The target is acyl carrier protein phosphodiesterase from Cyanophyceae: MNWLAHLLLAKPDVESRLGNLLGDLVKGRERRNLPAQFQLGLQCHQAIDSYTDSHWIVKRSKQRIRANYLRFSGILVDVFYDHLLAQNWHHYSALSLSDFTTQVYSSFTDYLEQIPLRASLIIRRMIQEDWLGSYQSFWGIETTLQRISWRITRRTNCCCDLTPAINELKEQYFEFEQDFREFFPQLTKHIQSWNFSH

The starting binder is an antibody Fv: VH: EVQLVESGGGLVQPGGSLRLSCAASGFTFSDYIMHWVRQAPGKGLEWVSAITHSGSFTYYADSVKGRFTISRDNSKNTLYLQMNSLRAEDTAVYYCARRNIGPGDGTRGFDVWGQGTLVTVSS VL: DIQMTQSPSSLSASVGDRVTITCQASQDIHKYLNWYQQKPGKAPKLLIYDADTLQTGVPSRFSGSGSGTDFTFTISSLQPEDIATYYCQQFLDYPSTFGQGTKVEIK

Predicted starting complex, target first:
């Protein structure tokens, strides 16, 4: 799952939500150096990804992706599922998407100096440009794939452009939507149980 | 061609109200975060306000908070600035500006500006 | 709010001269600084974004450098059409803020 799902499924406190995002923004051993208040959210991030990556429905969605994207199929399904979450938001939250994102963005403002600088700068951009709200549109998903491609290219010196992969979503939209509708309630139930135990 | 055209400026008394419009053409308006920037006669640039592409979030300079309201109508490709409780220090040329789009994690500058519309607040 | 201080407030130079303008931020803004040119009676024009990246269509005689709090804008060989006021702008955070401007004139 991508950032919208992680924020929805996290405990509603700022530390849990930030910890969830930090799971994508901070890699490797640097995670151990994160302040203690974010560690539970980081564990929740790992629980979400572990359950998602092992789920048979998610594997079915990955198999819909053409072979030329094979090593990125996980990233692509995560992004596509956040689009489908945003499009079907009223089924999964009592708050409107804009009310939810307002609450989340507002809560982060006082915490940006307590997280690693690079993560802080990325979260400032997310808030300034309303990335989570943009997930509702194909333009927002294309832009998200551009940002992911840019980060992969800079990290690996490999030319990577995932932007055309939006066509995988468009060509099989109803199949991905059916997969998401079957999967996401199961993930929600699993993470609710996880949150209760931790 | 990509174009922004402001209108609605004029002479207004202190305490009065005025609504500025900015008509966009040549690009997909709903894809862009839009801004207002003003410049008092003979002075520098002052950022005034911003609105996200959907209109869900708005931001204001402290000098205008509570008096000015930014809005947009994506179906009409138009940005607005409602200015209430106007003061002499609000006298300026008001520009609308488009925030640039691009890949990466950095911020961007304003790549397209209108020609501006003059607001004069005077008795 | 992040304050931006430009130096000098004005300068005069001859055609062909190298011109340097500096901009100092009141706190660390990394590379989130833009440079604009405003010719008399015209709207501002973006020249440089992210401290050192040249906007498409801008002549290569314009350049920018710096990070953190200290930034430099350079015109390598001043041309008559470069008579303008130049502004730096930080966009790390809302509210965005501009420097007070530097007026460039020909001797």
């Amino acid at each position: 799952m991508n950032w919208l799902a992680h924020l929805l499924l996290a405990k509603p406190d700022v530390e849990s939500r930030l910890g969830n995002l930090l799971g994508d923004l901070v890699k490797g051993r640097e995670r151990r150096n994160l302040p203690a208040q974010f560690q539970l959210g980081l564990q929740c991030h790992q629980a979400i990804d572990s359950y998602t990556d092992s789920h048979w429905i998610v594997k079915r969605s990955k198999q819909r992706i053409r072979a030329n994207y094979l090593r990125f199929s996980g990233i692509l399904v995560d992004v596509f599922y956040d689009h489908l979450l945003a499009q079907n938001w009223h089924h999964y939250s009592a708050l409107s998407l804009s009310d939810f994102t307002t609450q989340v963005y507002s809560s982060f403002t006082d915490y940006l100096e307590q997280i690693p600088l690079r993560a802080s700068l990325i979260i400032r951009r997310m808030i300034q440009e309303d990335w989570l709200g943009s997930y509702q549109s194909f333009w927002g998903i294309e832009t998200t794939l551009q940002r992911i491609s840019w980060r992969i290219t800079r990290r690996t010196n490999c030319c990577c452009d995932l932007t055309p992969a939006i066509n995988e979503l468009k060509e099989q939209y109803f199949e991905f939507e059916q997969d998401f509708r079957e999967f996401f309630p199961q993930l929600t139930k699993h993470i609710q149980s996880w949150n209760f135990s931790h | 061609e990509v174009q922004l055209v402001e209108s609605g400026g004029g002479l207004v008394q202190p305490g009065g109200s005025l609504r500025l419009s900015c008509a966009a053409s040549g690009f997909t308006f709903s894809d862009y975060i839009m801004h207002w920037v003003r410049q008092a006669p003979g002075k520098g640039l002052e950022w005034v306000s911003a609105i996200t592409h959907s209109g869900s979030f708005t931001y204001y300079a402290d000098s205008v908070k509570g008096r000015f309201t930014i809005s947009r109508d994506n179906s009409k490709n138009t940005l607005y600035l409602q200015m209430n409780s106007l003061r002499a220090e609000d006298t300026a040329v008001y520009y609308c500006a488009r925030r640039n789009i691009g890949p990466g994690d950095g911020t961007r500058g304003f790549d397209v500006w209108g020609q501006g519309t003059l607001v004069t607040v005077s008795s | 709010d992040i304050q931006m201080t430009q130096s000098p407030s004005s300068l005069s130079a001859s055609v062909g001269d190298r011109v340097t303008i500096t901009c100092q931020a009141s706190q660390d803004i990394h590379k989130y600084l833009n440079w604009y040119q405003q010719k008399p009676g015209k709207a501002p024009k973006l020249l440089i974004y992210d401290a050192d990246t040249l906007q498409t269509g801008v002549p290569s005689r314009f350049s920018g450098s710096g990070s953190g709090t200290d930034f430099t804008f350079t015109i390598s060989s001043l041309q008559p059409e470069d008579i303008a006021t130049y502004y730096c702008q930080q966009f790390l955070d809302y509210p965005s803020t501009f420097g007070q401007g530097t007026k460039v004139e020909i001797k």

Residues of the heavy chain (HC) and light chain (LC) are numbered sequentially along each chain and carry those labels; unlabelled residues are the target's. All structures and binding effects here come from computation, not experiment.

The site is mostly helical. CDR-H1 and CDR-H2 reach Trp139, while HC Phe57 lies against Thr101, Thr102, Tyr105 and the loop residue Asp130. CDR-H3 runs past Glu129, Arg125 and Trp150, and the light chain meets Leu117, Leu121, Arg124 and Gln128.

## Design 1: CDR-H2 and CDR-H3

HC T52H+F57I+D105Y is predicted to impair binding severely. The model cannot place the antibody with confidence, so only the old contacts can guide us. HC Thr52 grazed Gln128 and Asp130, perhaps leaving little room for histidine. Isoleucine removes the ring that lay against Tyr105, and tyrosine removes a negative charge near Arg125. Any of these could be responsible.

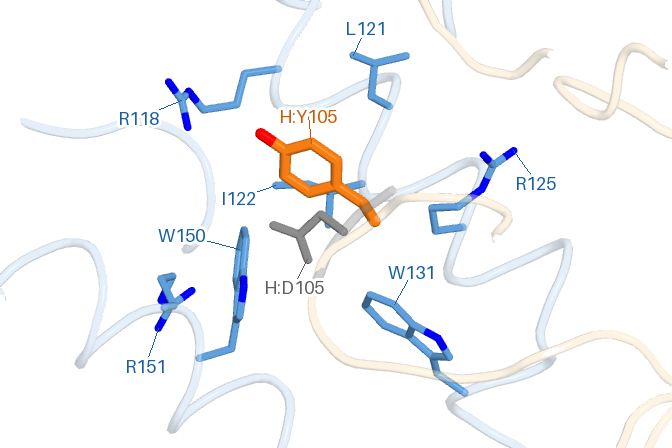
HC D105Y near Arg118, Ile122 and Arg125, with the old side chain gray, the new one orange and target residues blue. The close-ups each come from a single predicted structure, whose polar contacts are dashed; only those that persist from model to model count as bonds in the text.

## Design 2: CDR-H2 and CDR-L3

With HC T52I+F57L + LC Y94M, the antibody is far less likely to bind, by the model. Again no reliable pose emerges. Flat rings give way to aliphatic side chains at HC 57 and at LC 94, which rested on Gln128, plausibly costing packing at both. We stay with the starting antibody.

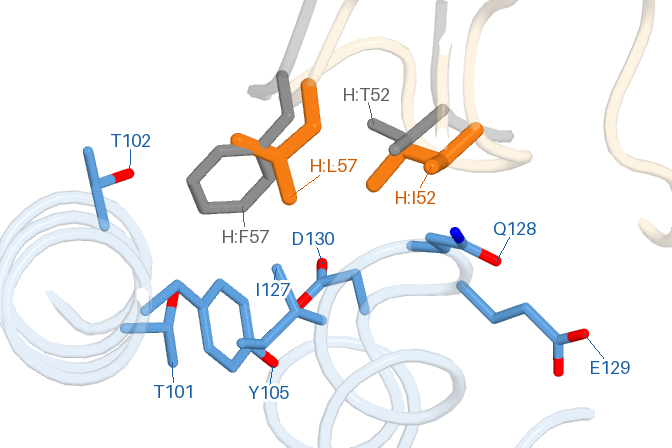
HC F57L and T52I with Thr101, Thr102, Tyr105 and Asp130.

## Design 3: CDR-H3 and CDR-L3

HC R99K + LC L92Y is predicted to bind more tightly. HC Lys99 keeps the salt bridge to Glu129, and neither it nor HC Arg108 now crowds the like-charged Arg125. LC Tyr92 retains the backbone hydrogen bond to Gln128 and adds packing and a hydrogen bond with Arg124. Less repulsion and fuller contact may both help. This becomes the best design so far.

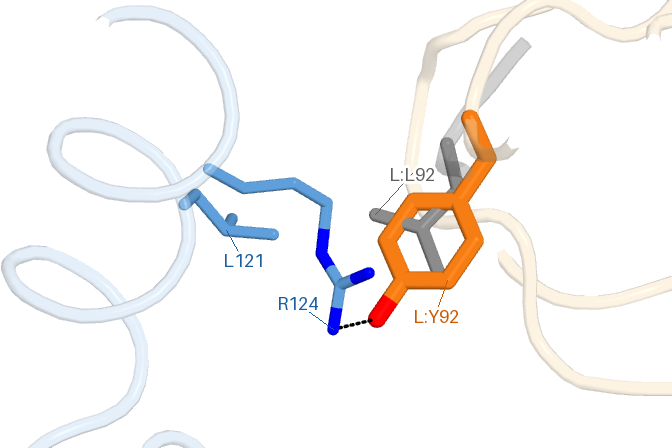
LC L92Y beside Leu121 and Arg124.

## Design 4: the three heavy-chain loops

The modelled interface deteriorates sharply with HC I33T+H53S+I101Y, leaving no dependable pose. HC Ile33 packed against Glu129, while HC His53 hydrogen-bonded to the backbone of Glu129 and Asp130 and covered Ser134 and Trp139. Smaller residues probably cannot fill those spaces, and tyrosine may be too bulky where HC Ile101 met Trp139.

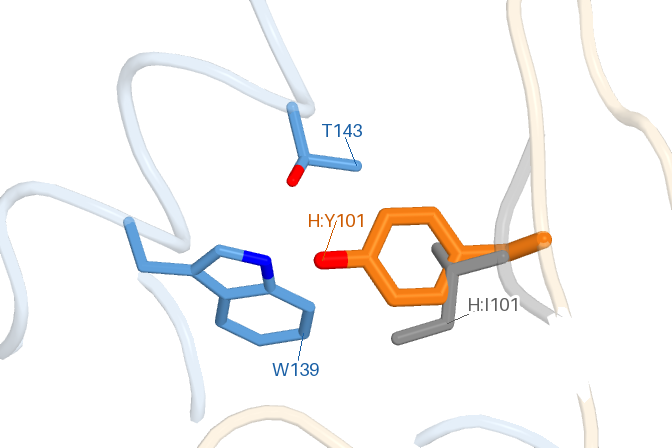
HC I101Y near Trp139 and Thr143, with the variant laid onto the earlier design's pose.

## Design 5: CDR-H1, CDR-L1 and CDR-L3

HC D31H + LC Y32R+F91S is predicted to improve binding. HC His31 preserves the packing on Trp139 and adds a hydrogen bond to it, the likeliest benefit, though it is not tested alone. LC Arg32 only brushes Leu121, where tyrosine had packed, and LC 91 stays marginal to Gln128. Although the Glu129 salt bridge and the Leu117 contact disappear, all three replacements carry forward.

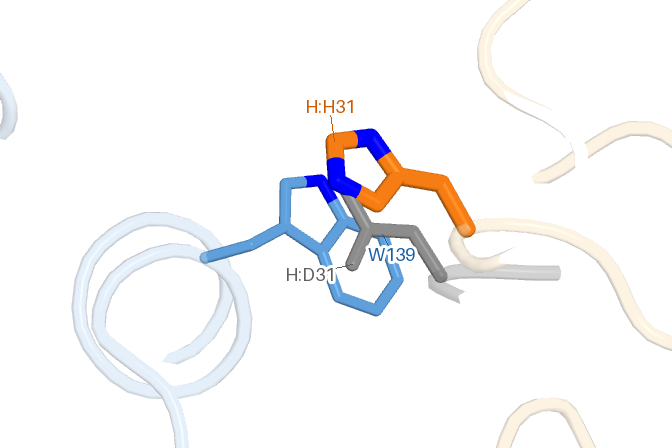
HC D31H next to Trp139.

## Design 6: CDR-H3 and CDR-L3

HC D105Q + LC Y92Q is predicted to bind much more weakly. In the best design so far, HC Asp105 pairs with Arg118; neutral glutamine lies against Ile122 and Trp150 without that salt bridge. LC Gln92 keeps the backbone bond to Gln128 but loses tyrosine's contacts with Leu121 and Arg124. New contacts between LC Arg32 and Leu121 apparently do not compensate.

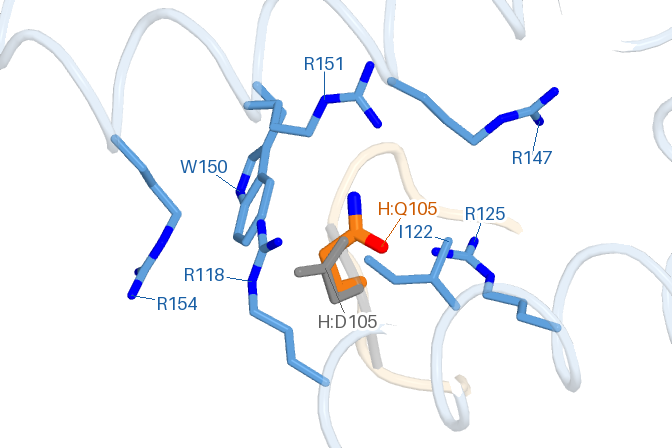
HC D105Q among Arg118, Ile122, Trp150 and Arg154.

## Design 7: within CDR-H3

The pair HC G102V+D105N is predicted to be very harmful. Asparagine is nearly aspartate's shape, yet it too gives up the Arg118 salt bridge, suggesting that charge matters in this arginine-rich patch. HC Val102 still bonds to Arg125 through its backbone, but a branched residue could strain a loop built around glycine.

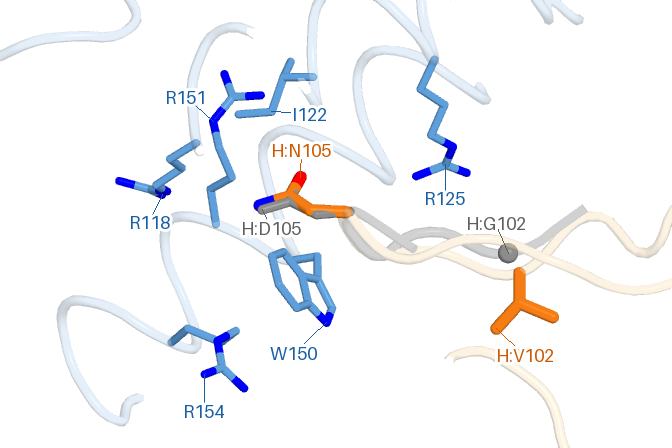
HC D105N and G102V with Arg118, Arg125 and Trp150.

## Design 8: CDR-H2 and CDR-H3

By the model, HC F57G+G104S+G106S is much less likely to bind, and its placement is uncertain. Glycine at HC 57 strips away the side chain covering Thr101, Thr102, Tyr105 and Asp130. HC Gly104 and Gly106 both made backbone hydrogen bonds to Arg125, perhaps from conformations that serine adopts less readily.

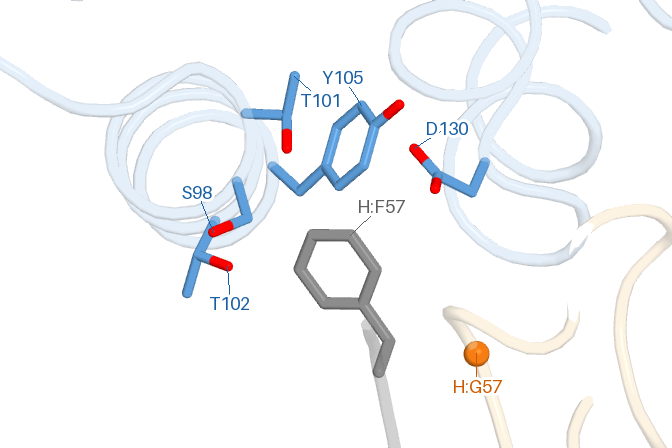
HC F57G opposite Thr101, Thr102, Tyr105 and Asp130.

## Design 9: CDR-H3, CDR-L1 and CDR-L3

HC P103V + LC R32K+Y92I is predicted to impair binding. LC Ile92 keeps Leu121 and Gln128 but lets go of Arg124, while LC Lys32 touches Leu121 as lightly as arginine did. HC Val103 packs against Trp150, whereas proline met Gln146. Losing the Arg124 contact or proline's rigidity could explain the decline.

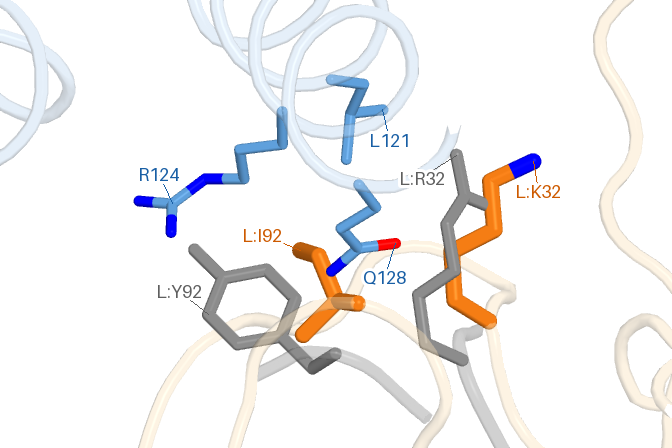
LC Y92I and R32K near Leu121, Arg124 and Gln128.

## Design 10: the three heavy-chain loops

For HC I33Y+S56Y+D105G, the modelled interface deteriorates greatly, with no trustworthy pose. Large rings replace HC Ile33, which sat against Glu129, and HC Ser56, at the edge of Asp130, so crowding is plausible. Glycine also removes the charge that paired HC 105 with Arg118.

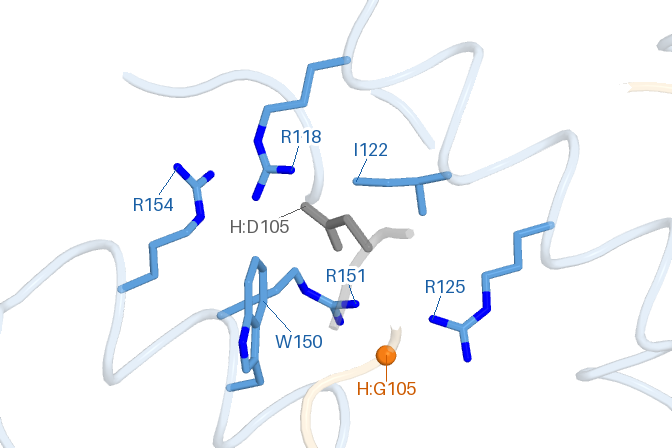
HC D105G near Arg118 and Trp150, with the variant superimposed on the earlier design's pose.

## Design 11: CDR-H3 and CDR-L3

HC R108P + LC S91T+Y92L is predicted to be harmless, with no clear gain. HC 108 and LC 91 make little contact before or after. LC Leu92 loses the Leu121 contact and the hydrogen bond to Arg124, but still packs against that arginine and bonds to Gln128. The tyrosine hydroxyl therefore seems dispensable. The best design so far remains Design 5.

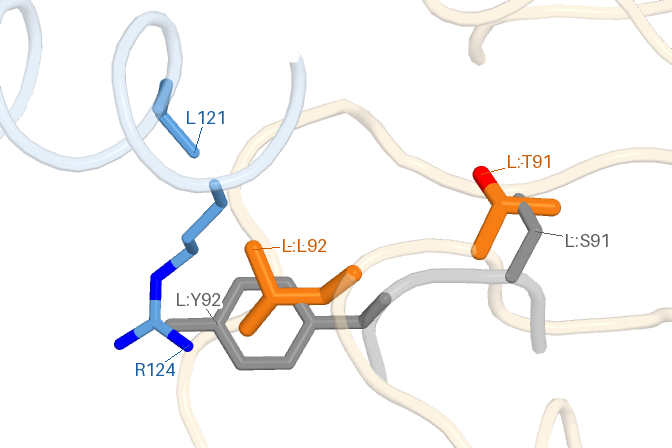
LC Y92L and S91T with Leu121 and Arg124.

## Design 12: CDR-H2 and CDR-L3

The modelled interface improves with HC F57H + LC S91L+D93Q. Histidine keeps phenylalanine's packing partners and adds hydrogen bonds to Thr101 and Thr102, so a polar ring appears to suit these hydroxyl-bearing neighbours. LC Leu91 gains a backbone bond to Gln128, and LC Gln93 trades the Arg124 salt bridge for a hydrogen bond.

Elsewhere, HC Lys99 regains Glu129 and LC Arg32 engages Leu121, while HC Asp105 loses Arg118. The gain cannot be assigned to one replacement, and all three enter the best design so far.

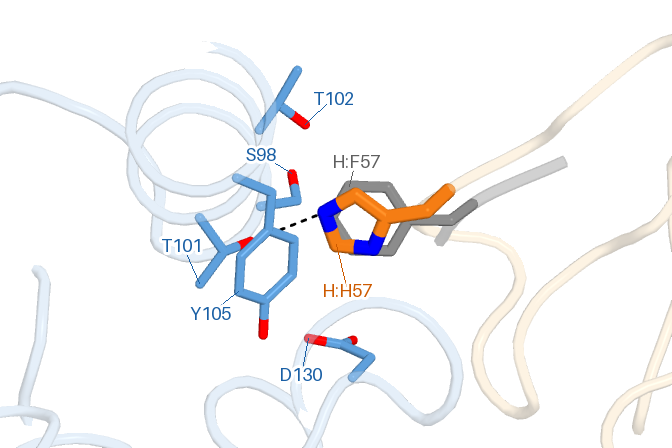
HC F57H against Thr101, Thr102, Tyr105 and Asp130.

## Design 13: CDR-H2, CDR-H3 and CDR-L3

HC H57L+D105K + LC Q93W is predicted to bind far more weakly. HC Leu57 touches Thr102 and Tyr105 but cannot supply histidine's hydrogen bonds. HC Asp105 was only skirting Arg125 and Arg154; lysine reaches Trp150 but brings a positive charge close to Arg154, probably causing repulsion. LC Trp93 exchanges the Arg124 hydrogen bond for broader packing, and backbone bonds from HC Gly106 and LC Leu91 are lost.

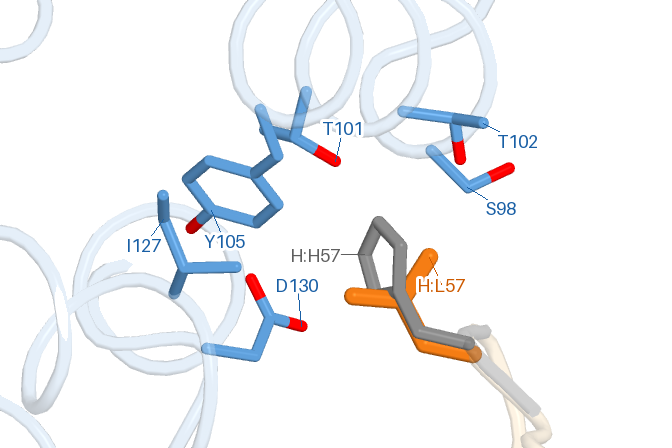
HC H57L with Thr101, Thr102, Tyr105 and Asp130.

## Design 14: CDR-H3 and CDR-L3

Predicted binding is essentially unchanged by HC K99Q + LC Y92L. HC Gln99 abandons the Glu129 salt bridge, suggesting that this pairing is optional. LC Leu92 again keeps the Arg124 packing and the Gln128 backbone bond, while LC Arg32 releases Leu121. Neither replacement is carried forward.

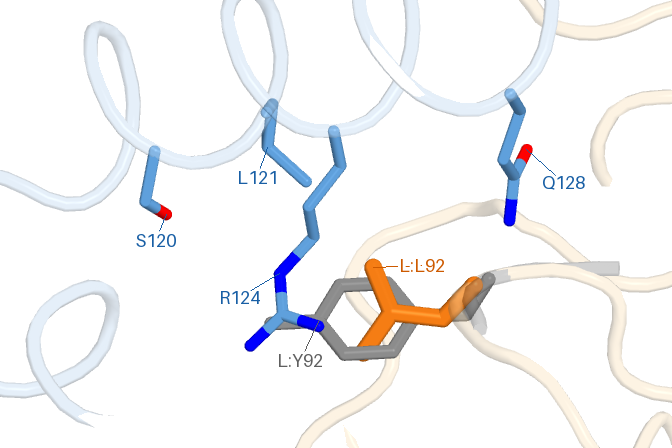
LC Y92L beside Leu121, Arg124 and Gln128.

## Design 15: CDR-H3 and CDR-L1

HC K99L+G102L + LC R32Y is predicted to be strongly harmful. HC Leu99 loses Glu129, though a similar loss was just tolerated. More telling may be HC Leu102, which drops the backbone bond to Arg125 as HC Arg108 moves close to that like charge. LC Tyr32 packs against Arg125, giving up arginine's packing and hydrogen bond with Leu121.

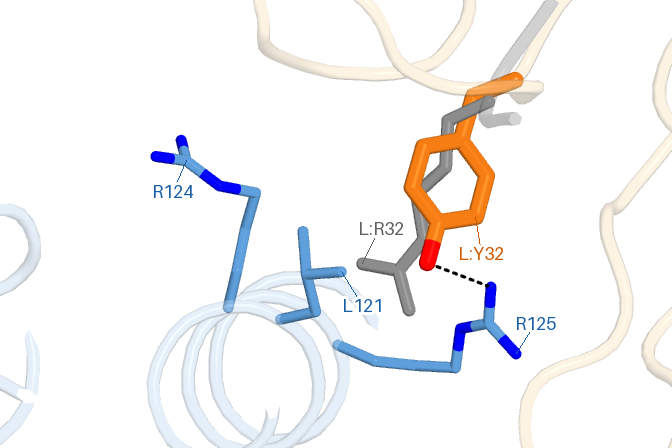
LC R32Y near Leu121, Arg124 and Arg125.

## What the target wants

Design 12 is the best overall, with a confidently modelled interface and much tighter predicted binding than the start. It carries HC D31H+F57H+R99K + LC Y32R+F91L+L92Y+D93Q.

Its sequence is: VH: EVQLVESGGGLVQPGGSLRLSCAASGFTFSHYIMHWVRQAPGKGLEWVSAITHSGSHTYYADSVKGRFTISRDNSKNTLYLQMNSLRAEDTAVYYCARKNIGPGDGTRGFDVWGQGTLVTVSS VL: DIQMTQSPSSLSASVGDRVTITCQASQDIHKRLNWYQQKPGKAPKLLIYDADTLQTGVPSRFSGSGSGTDFTFTISSLQPEDIATYYCQQLYQYPSTFGQGTKVEIK

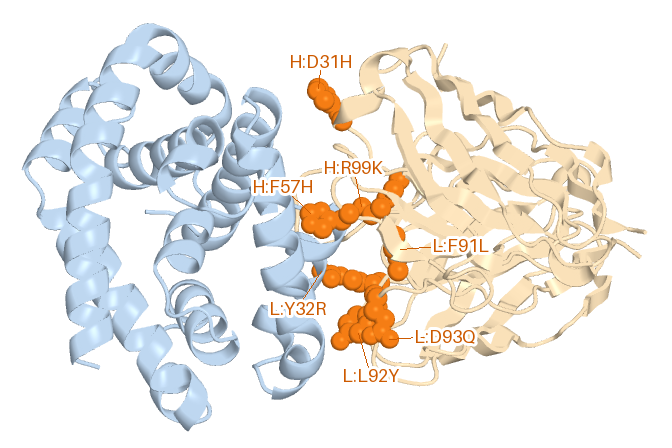
The final complex, with the target pale blue, the binder pale orange and side chains that differ from the start as orange spheres.

Because replacements came in groups, each preference is an inference. The predictions favor a ring at HC 57, particularly histidine for Thr101 and Thr102, and histidines at HC 31 and 53 around Trp139. They favor glycines at HC 102, 104 and 106, whose backbones hold Arg125, and aspartate at HC 105 facing the basic patch, even without a lasting salt bridge. Lysine suits HC 99, though glutamine is tolerated.

On the light chain, they favor tyrosine or leucine at LC 92 to pack against Arg124, a hydrogen-bonding partner for it at LC 93, and backbone bonds from LC 91 and 92 to Gln128. Arginine at LC 32 can engage Leu121.

The things to avoid, by the model, are aliphatic residues or glycine at HC 57, added bulk at the CDR-H3 glycines, loss of the acid at HC 105, and positive charge crowding Arg125 or Arg154.